The target is the bacterial protein annotated as "Plasmid stabilization system".

Target sequence: MKPLAWRPQARIDRQKEVRHYRDHAGPSVAQRLVDASWKALEQVRRDPAIGSPRIGELIEIPGLRSWRVAAFPLIWFYFERADCIDVVRLLGERQDILSIFGEEGGVT

Starting antibody Fv, numbered sequentially along each chain: VH: QITLKESGPTLVKPTQTLTLTCTVSGFSPTSYGDHWIRQPPGKALEWLGVIESKGYKSYNAAFMSRLTITKDNSKNQVVLTMNNMDPVDTATYYCARNSRGDPDDIYWGQGTLVTVSS VL: DIQMTQSPSSLSASVGDRVTITCKASQDIRRELAWYQQKPGKAPKLLIYDATARATGVPDRFSGSGYGTDFTFTISSLQPEDIATYFCQQDDILSSTFGQGTKLEIK

Backbone model:
Amino acid sequence: MKPLAWRPQARIDRQKEVRHYRDHAGPSVAQRLVDASWKALEQVRRDPAIGSPRIGELIEIPGLRSWRVAAFPLIWFYFERADCIDVVRLLGERQDILSIFGEEGGVT
Amino acid sequence: QITLKESGPTLVKPTQTLTLTCTVSGFSPTSYGDHWIRQPPGKALEWLGVIESKGYKSYNAAFMSRLTITKDNSKNQVVLTMNNMDPVDTATYYCARNSRGDPDDIYWGQGTLVTVSS
Amino acid sequence: DIQMTQSPSSLSASVGDRVTITCKASQDIRRELAWYQQKPGKAPKLLIYDATARATGVPDRFSGSGYGTDFTFTISSLQPEDIATYFCQQDDILSSTFGQGTKLEIK
């Protein structure tokens, strides 16, 4: 299985979401998010092709795949690279994903 | 080239409130956490809490009833306030700043010994 | 709360020896574990983060391994300047916990 390569913003995204759920839903829910976020990435490592290419196609970022965190309205965005899984972002389903990736340019 | 320096009293009487200031100088990342950690003489480090660059706070549950961390962005300072000090709170107090995007990017102050006694 | 149990509490070894220190977490922390070195009168220095990644400027003789609950820190060939106390740290976004430390001495 390929190792994870974390972009700085992906680490920040996950930390922000976990803290948000701790404050608004309590520490038990936040711990479930910690676990579910890792489980989603482990599924991606096992089979990188399981993530949907649909959002990447819509926003014209070839190779970008998305995989949802079970039981949470959060989506991992990643690329499968030759030597790693390039973990790009963790975004909410209600966020303006097109605008977010448009502002970042050069995601690839 | 981030430098952190703890300042404040070195002697506090039991029941008094401790206030320590961490002054940060040099270039900082956009997203960071400012931590307070203490080390009783000859004992393990104890994480006290963190204040994020955007003001989000998290405290160690064992201390949260008497612990407050605040920041003054105009002075680039982070302030620890700990109420009702006891002799068991005698420790070296450290501040540390870490980048939230890069775990390798962490800086510690030199620490300041605070003694709690009559 | 997550507890970090570190062993041994102290260790005496000769220059050139392989030194191994372990940490056990009370629950699965994946790779969210760091190793620190602390010399007397000094602040801790980060050696290893994400269980296995060497921090910038850290010599190759220092390494970390493990996943989940069981973690190992190794010095492949002990040097005189490695006299210190070594701590593991868990940081899972919600809290941070340090191990009690291992005091390393040279015979």
């Amino acid at each position: 299985m390929k190792p994870l390569a974390w972009r700085p913003q992906a680490r920040i995204d996950r930390q922000k979401e976990v803290r948000h759920y701790r404050d608004h839903a309590g520490p038990s829910v936040a711990q479930r998010l910690v676990d579910a976020s890792w489980k989603a990435l482990e599924q991606v490592r096992r089979d990188p092709a399981i993530g949907s290419p649909r959002i990447g196609e819509l926003i014209e970022i070839p190779g970008l795949r998305s995989w949802r965190v079970a039981a949470f309205p959060l989506i991992w965005f990643y690329f499968e690279r030759a030597d790693c899984i390039d973990v790009v972002r963790l975004l909410g389903e209600r966020q303006d994903i097109l605008s977010i990736f448009g502002e970042e340019g050069g995601v690839t | 080239q981030i430098t952190l320096k703890e300042s404040g009293p070195t002697l506090v009487k039991p029941t008094q409130t401790l206030t320590l200031t961490c002054t940060v100088s040099g270039f900082s990342p956009t997203s960071y956490g400012d931590h307070w950690i203490r080390q009783p003489p000859g004992k393990a480090l104890e994480w006290l809490g963190v204040i994020e660059s955007k003001g989000y706070k998290s405290y160690n549950a064992a201390f949260m009833s008497r612990l407050t961390i605040t920041k003054d962005n105009s002075k680039n300072q982070v302030v620890l306030t700990m109420n009702n000090m006891d002799p068991v709170d005698t420790a070296t107090y450290y501040c540390a700043r870490n980048s939230r995007g890069d775990p390798d990017d962490i800086y510690w102050g030199q620490g300041t010994l605070v003694t709690v006694s009559s | 709360d997550i507890q970090m149990t570190q062993s041994p509490s102290s260790l005496s070894a000769s220059v050139g020896d392989r030194v191994t220190i372990t940490c056990k977490a009370s629950q699965d922390i994946r790779r969210e574990l760091a190793w620190y070195q602390q010399k007397p009168g000094k602040a801790p220095k980060l050696l290893i983060y994400d269980a296995t990644a060497r921090a910038t400027g850290v010599p190759d003789r220092f390494s970390g391994s493990g996943y989940g609950t069981d973690f190992t820190f190794t010095i492949s060939s002990l040097q005189p300047e490695d006299i210190a106390t070594y701590f593991c740290q868990q940081d899972d976004i919600l809290s941070s916990t340090f191990g009690q430390g291992t005091k390393l001495e040279i015979k």

The structures here are predicted, and every statement about binding is computed from them rather than measured.

## Step 1: heavy S58Y

Heavy S58Y, in CDR-H2, is predicted to weaken binding greatly relative to the starting design, which remains the reference. The serine hydrogen-bonds to target R22. Tyrosine may disrupt that bond, but the variant cannot be placed reliably, so the cause is uncertain.

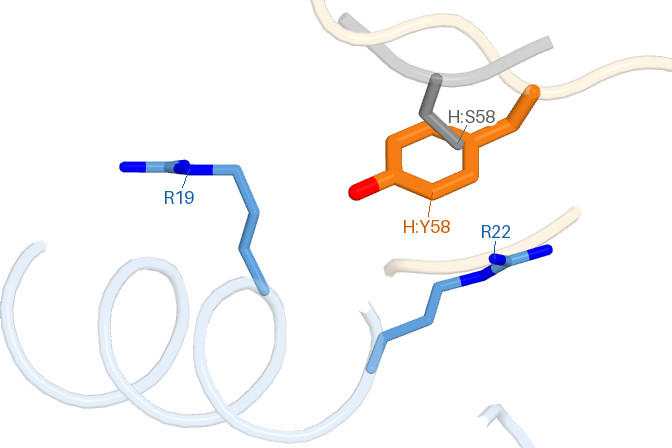
Heavy S58Y beside target R19 and R22, with the old side chain gray, the new one orange and target residues blue. Each close-up shows one of several predicted models, with close polar atoms joined by dashes; the text goes by what most predictions agree on, which may be fewer bonds.

## Step 2: heavy Y56R

With heavy Y56R, in the same loop, the modelled interaction gets much weaker. The tyrosine lies against target R19. Arginine's contacts are unresolved, but exchanging an aromatic ring for a positive charge beside another arginine plausibly causes repulsion.

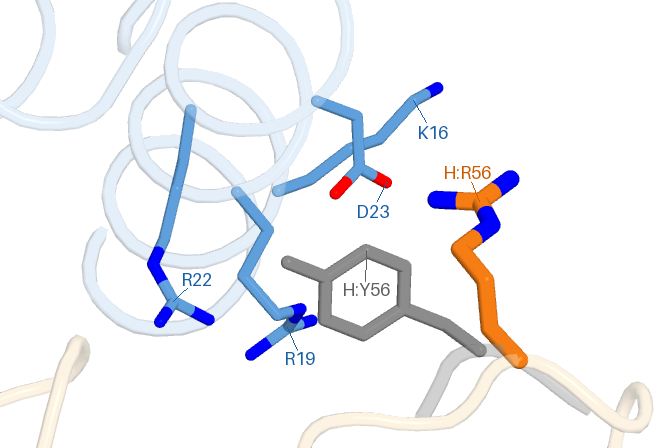
Heavy Y56R overlaid on the reference pose, with target K16, R19, R22 and D23.

## Step 3: heavy Y56K

Heavy Y56K is also a far poorer predicted binder, again without a dependable structure. Lysine, like arginine, is positive and removes the ring that meets target R19. These substitutions cannot tell us whether the charge or the missing ring matters more.

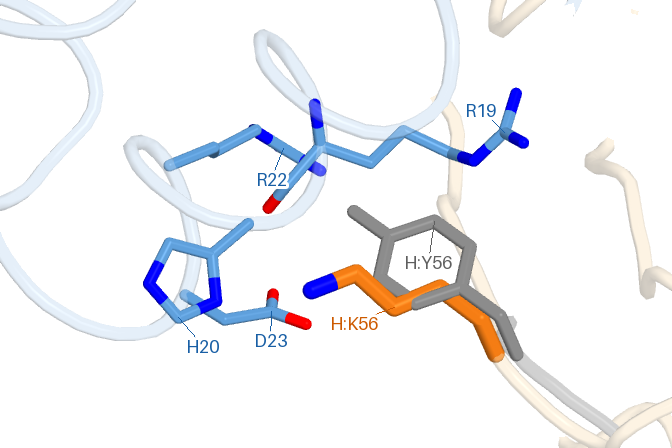
Heavy Y56K overlaid on the reference pose, with target R19, H20, R22 and D23.

## Step 4: heavy G101L and light D92T

Together, heavy G101L in CDR-H3 and light D92T in CDR-L3 are predicted to weaken binding sharply. The glycine only grazes target P8, R11 and I12, and the aspartate brushes target Q31 and V34. Leucine might crowd the interface or restrict the loop, but the new geometry is uncertain and neither substitution is tested alone.

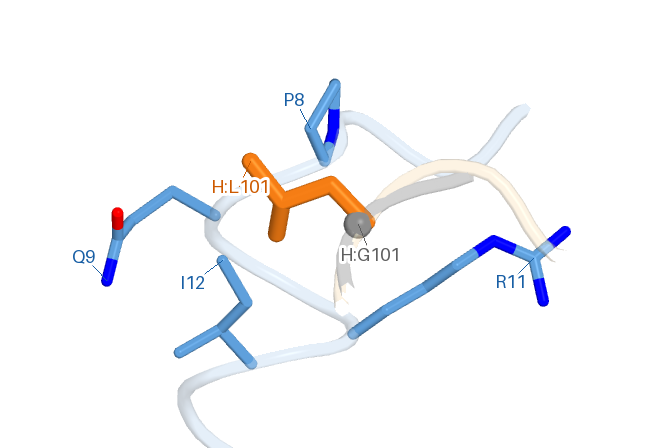
Heavy G101L overlaid on the reference pose, with target P8, Q9, R11 and I12.

## Step 5: heavy P103W

The modelled interaction gets weaker with heavy P103W in CDR-H3. Proline rests against target R11, whereas the tryptophan's placement is unclear. Because proline constrains the backbone, replacing it may alter the loop's shape as well as this contact.

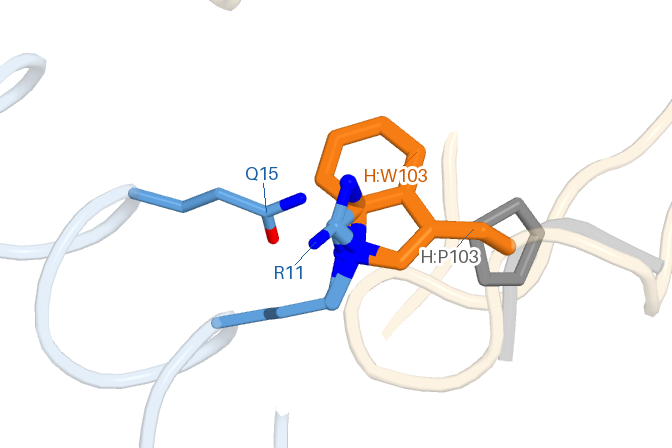
Heavy P103W with target R11 and Q15.

## Step 6: light L94N

Light L94N, in CDR-L3, makes a much poorer predicted binder. Leucine nestles against target V18, R22 and A30. The variant has no reliable pose, but a polar amide probably suits this largely nonpolar patch badly.

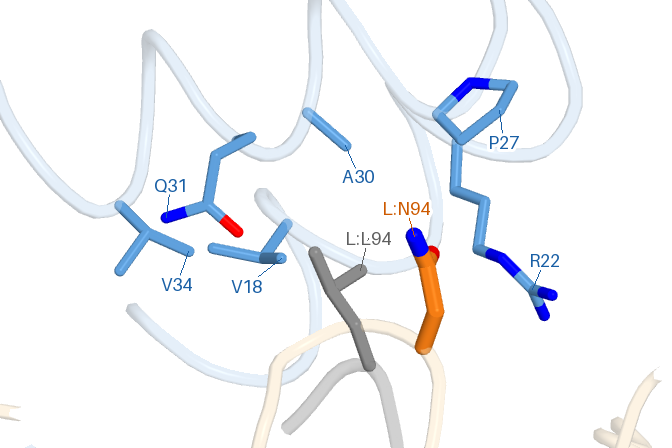
Light L94N overlaid on the reference pose, with target V18, R22, P27, A30, Q31 and V34.

## Step 7: heavy E52N and P103T

Combining heavy E52N in CDR-H2 with heavy P103T is predicted to weaken binding greatly. Neutral asparagine cannot keep the glutamate's salt bridge to target R19, and threonine replaces the proline ring that meets target R11. Either could be responsible, and the new contacts cannot be assigned.

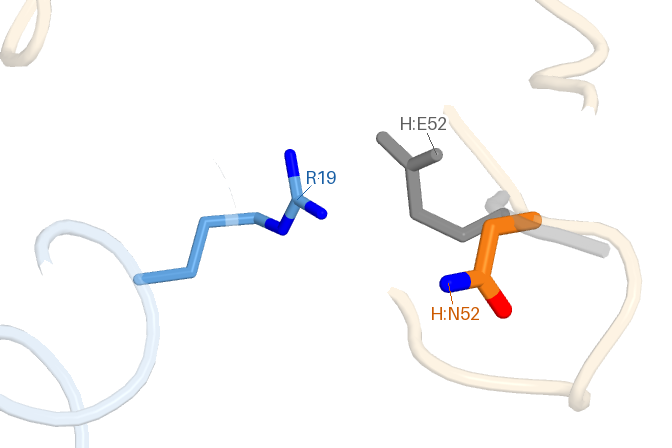
Heavy E52N overlaid on the reference pose, with target R19.

## Step 8: heavy S31K

Heavy S31K, in CDR-H1, is predicted to strengthen binding, and this variant becomes the reference. Both serine and lysine touch target I12. Lysine's longer hydrocarbon stem may cover the isoleucine better, though the contacts alone do not explain the gain.

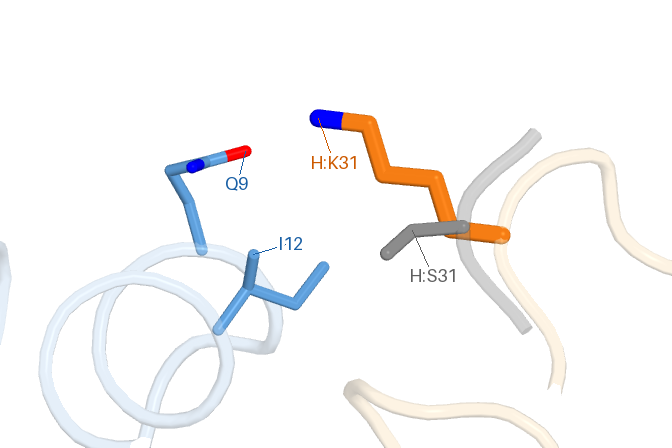
Heavy S31K with target Q9 and I12.

## Step 9: light R31M

With light R31M in CDR-L1, the modelled interaction gets stronger, and the substitution is carried forward. Arginine touches target W38 but puts a positive charge near target R45. Methionine keeps the tryptophan contact and also reaches target L4, so it likely trades repulsion for hydrophobic contact. Nearby, light R30 gains a salt bridge to target D35, although light D28 now approaches the similarly negative target E42.

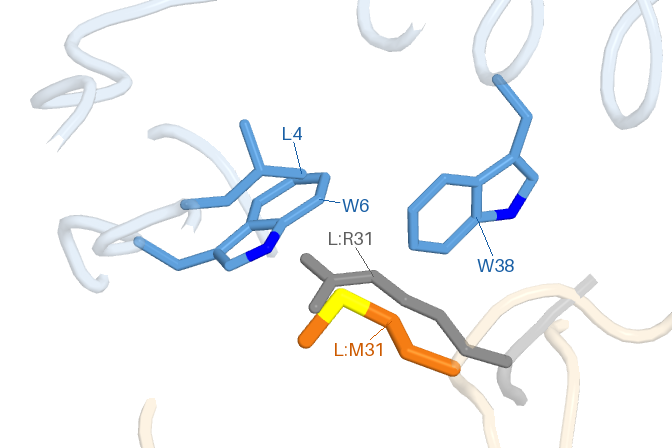
Light R31M with target L4, W6 and W38.

## Step 10: heavy R100S

Heavy R100S, in CDR-H3, leaves predicted binding essentially unchanged and is not kept. Serine retains the contact with target I12 but loses the hydrogen bonds to target Q15. It also removes a positive charge near target R19, and light R30 settles against target D35, so losses and gains may cancel.

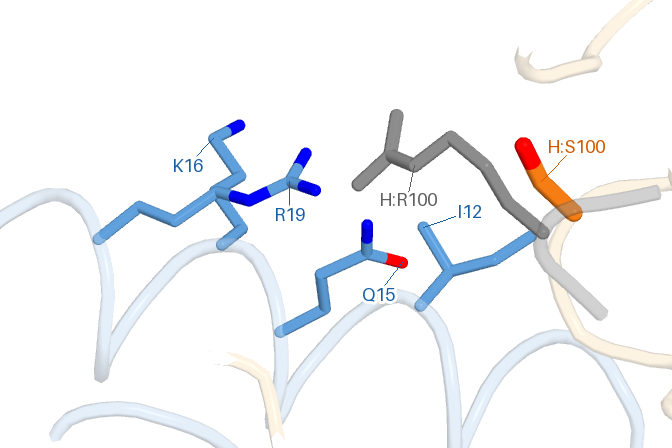
Heavy R100S with target I12, Q15, K16 and R19.

## Step 11: heavy E52K and light R30K

Heavy E52K with light R30K gives a far poorer predicted binder. At heavy 52, the salt bridge to target R19 disappears, and lysine merely skims target Q15. At light 30, lysine touches target W38 and E42 but lacks arginine's salt bridges to target D35 and E42. Hydrogen bonds are also lost elsewhere: the backbone bond between heavy R100 and target Q15, and the bond between light E32 and target W38. Charge reversal beside target R19 is a plausible cause, but it is not isolated.

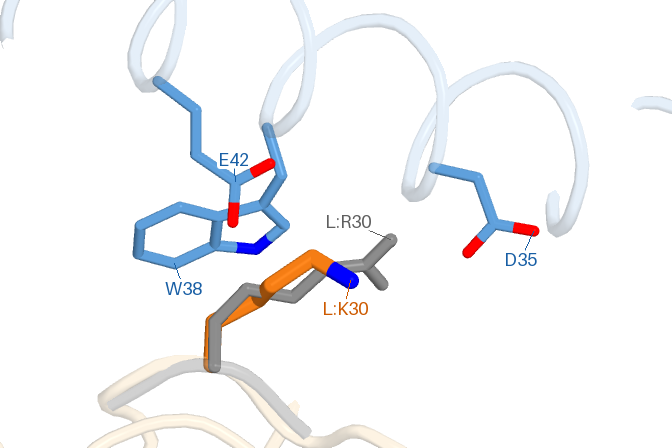
Light R30K with target D35, W38 and E42.

## Step 12: heavy S58Y and S99D

Pairing heavy S58Y with heavy S99D yields a better predicted binder, which becomes the reference. Tyrosine leans against target R22 in place of serine's hydrogen bond. Heavy 99, in CDR-H3, makes no lasting target contact as either residue, and light R30 loses its salt bridge to target E42.

Heavy S58Y alone is strongly disfavored in step 1, so context matters. The aspartate might shape its loop or complement the target's positive charge from a distance, but heavy K31 and light M31 are also present now, and the credit cannot be divided.

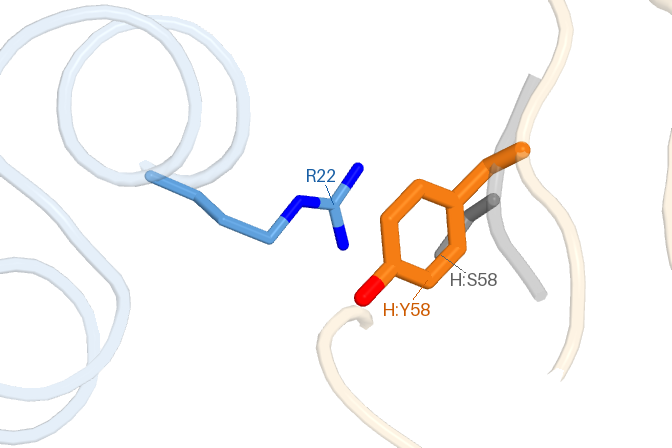
Heavy S58Y with target R22.

## Step 13: light R30F

The modelled interaction stays about as strong with light R30F, so the reference keeps arginine. Both side chains lie against target D35 and W38. Phenylalanine gives up the salt bridge to target D35 and adds contact with target E42, suggesting that a broad ring can compensate for the lost charge pair.

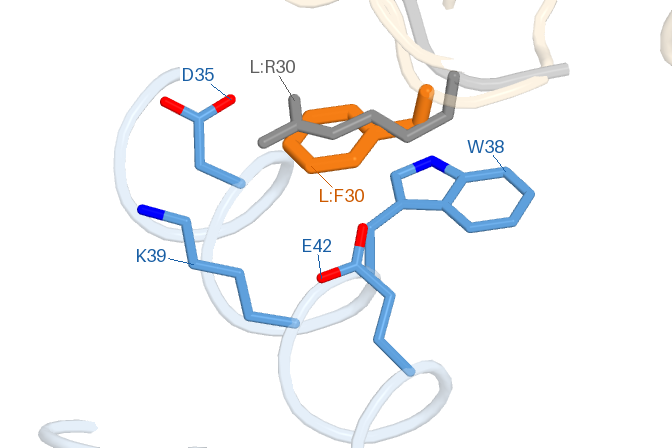
Light R30F with target D35, W38, K39 and E42.

## Step 14: light L94N

Light L94N, now made in the current reference, is again predicted to weaken binding greatly. Leucine spans target V18, R22, A30, Q31 and V34. Asparagine reaches only target R22, to which it hydrogen-bonds, and light E32 loses its hydrogen bond to target W38. The new polar bond apparently cannot repay the lost nonpolar coverage.

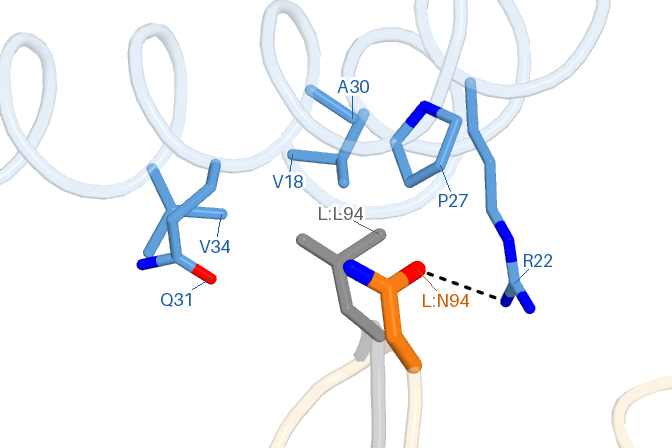
Light L94N with target V18, R22, P27, A30, Q31 and V34.

## Step 15: heavy P103H

Heavy P103H is a much poorer predicted binder. Proline still meets target R11 in the reference, while histidine cannot be positioned with confidence. Taken with the tryptophan result, this suggests a preference for proline's compact shape or rigid backbone.

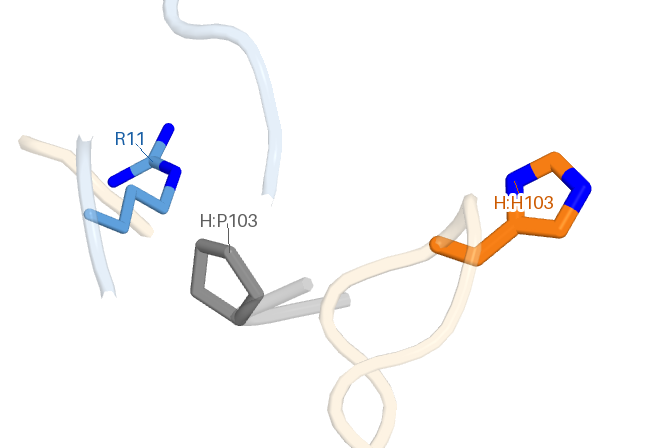
Heavy P103H overlaid on the reference pose, with target R11.

## Step 16: heavy P29L and R100E

With heavy P29L in CDR-H1 and heavy R100E, the modelled interaction gets weaker. Glutamate turns a possible repulsion into a salt bridge with target R19, which also gains contact with heavy E52. It keeps the backbone hydrogen bond to target Q15 but loses arginine's other hydrogen bond there, and both heavy 100 and heavy K31 let go of target I12. Heavy 29 has no consistent target contact before or after, yet removing its proline could shift the loop, so either substitution may be at fault.

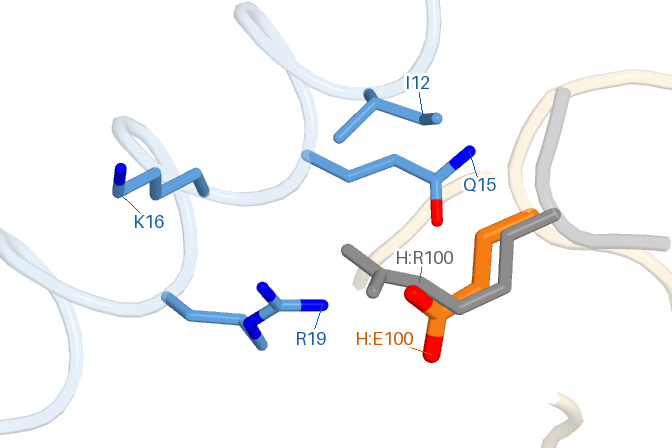
Heavy R100E with target I12, Q15, K16 and R19.

## The final reference

The best design is that of step 12, carrying heavy S31K, S58Y and S99D and light R31M. It is a far better predicted binder than the start, and its interface is modelled with confidence.

Final sequence: VH: QITLKESGPTLVKPTQTLTLTCTVSGFSPTKYGDHWIRQPPGKALEWLGVIESKGYKYYNAAFMSRLTITKDNSKNQVVLTMNNMDPVDTATYYCARNDRGDPDDIYWGQGTLVTVSS VL: DIQMTQSPSSLSASVGDRVTITCKASQDIRMELAWYQQKPGKAPKLLIYDATARATGVPDRFSGSGYGTDFTFTISSLQPEDIATYFCQQDDILSSTFGQGTKLEIK

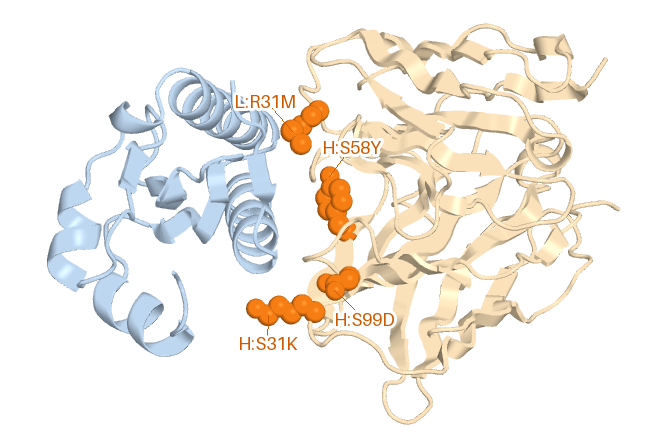
The whole final complex, with the target pale blue, the binder pale orange and side chains that differ from the start as orange spheres.

## What this target wants

On the light chain, the predictions favor hydrophobic side chains: L94 over the patch around target V18, A30 and V34, and M31 against target W38. Light 30 accepts arginine or phenylalanine.

The target's arginines are met by acids and rings. Heavy E52 pairs with target R19, while light E32 and D50, neither varied here, pair with target R14 and R11. Heavy Y56 lies along target R19 and hydrogen-bonds to target R22 and D23, and heavy P103 rests against target R11. Lysine is favored over serine at heavy 31, beside target I12. Heavy Y58 is favored only alongside the other retained substitutions, and heavy 100 tolerates arginine or serine.

The predictions argue against positive charge at heavy 56, light 31 and probably heavy 52, against asparagine at light 94, and against bulky replacements for heavy P103. They also caution against accepting a new hydrogen bond or salt bridge at the expense of existing nonpolar contact.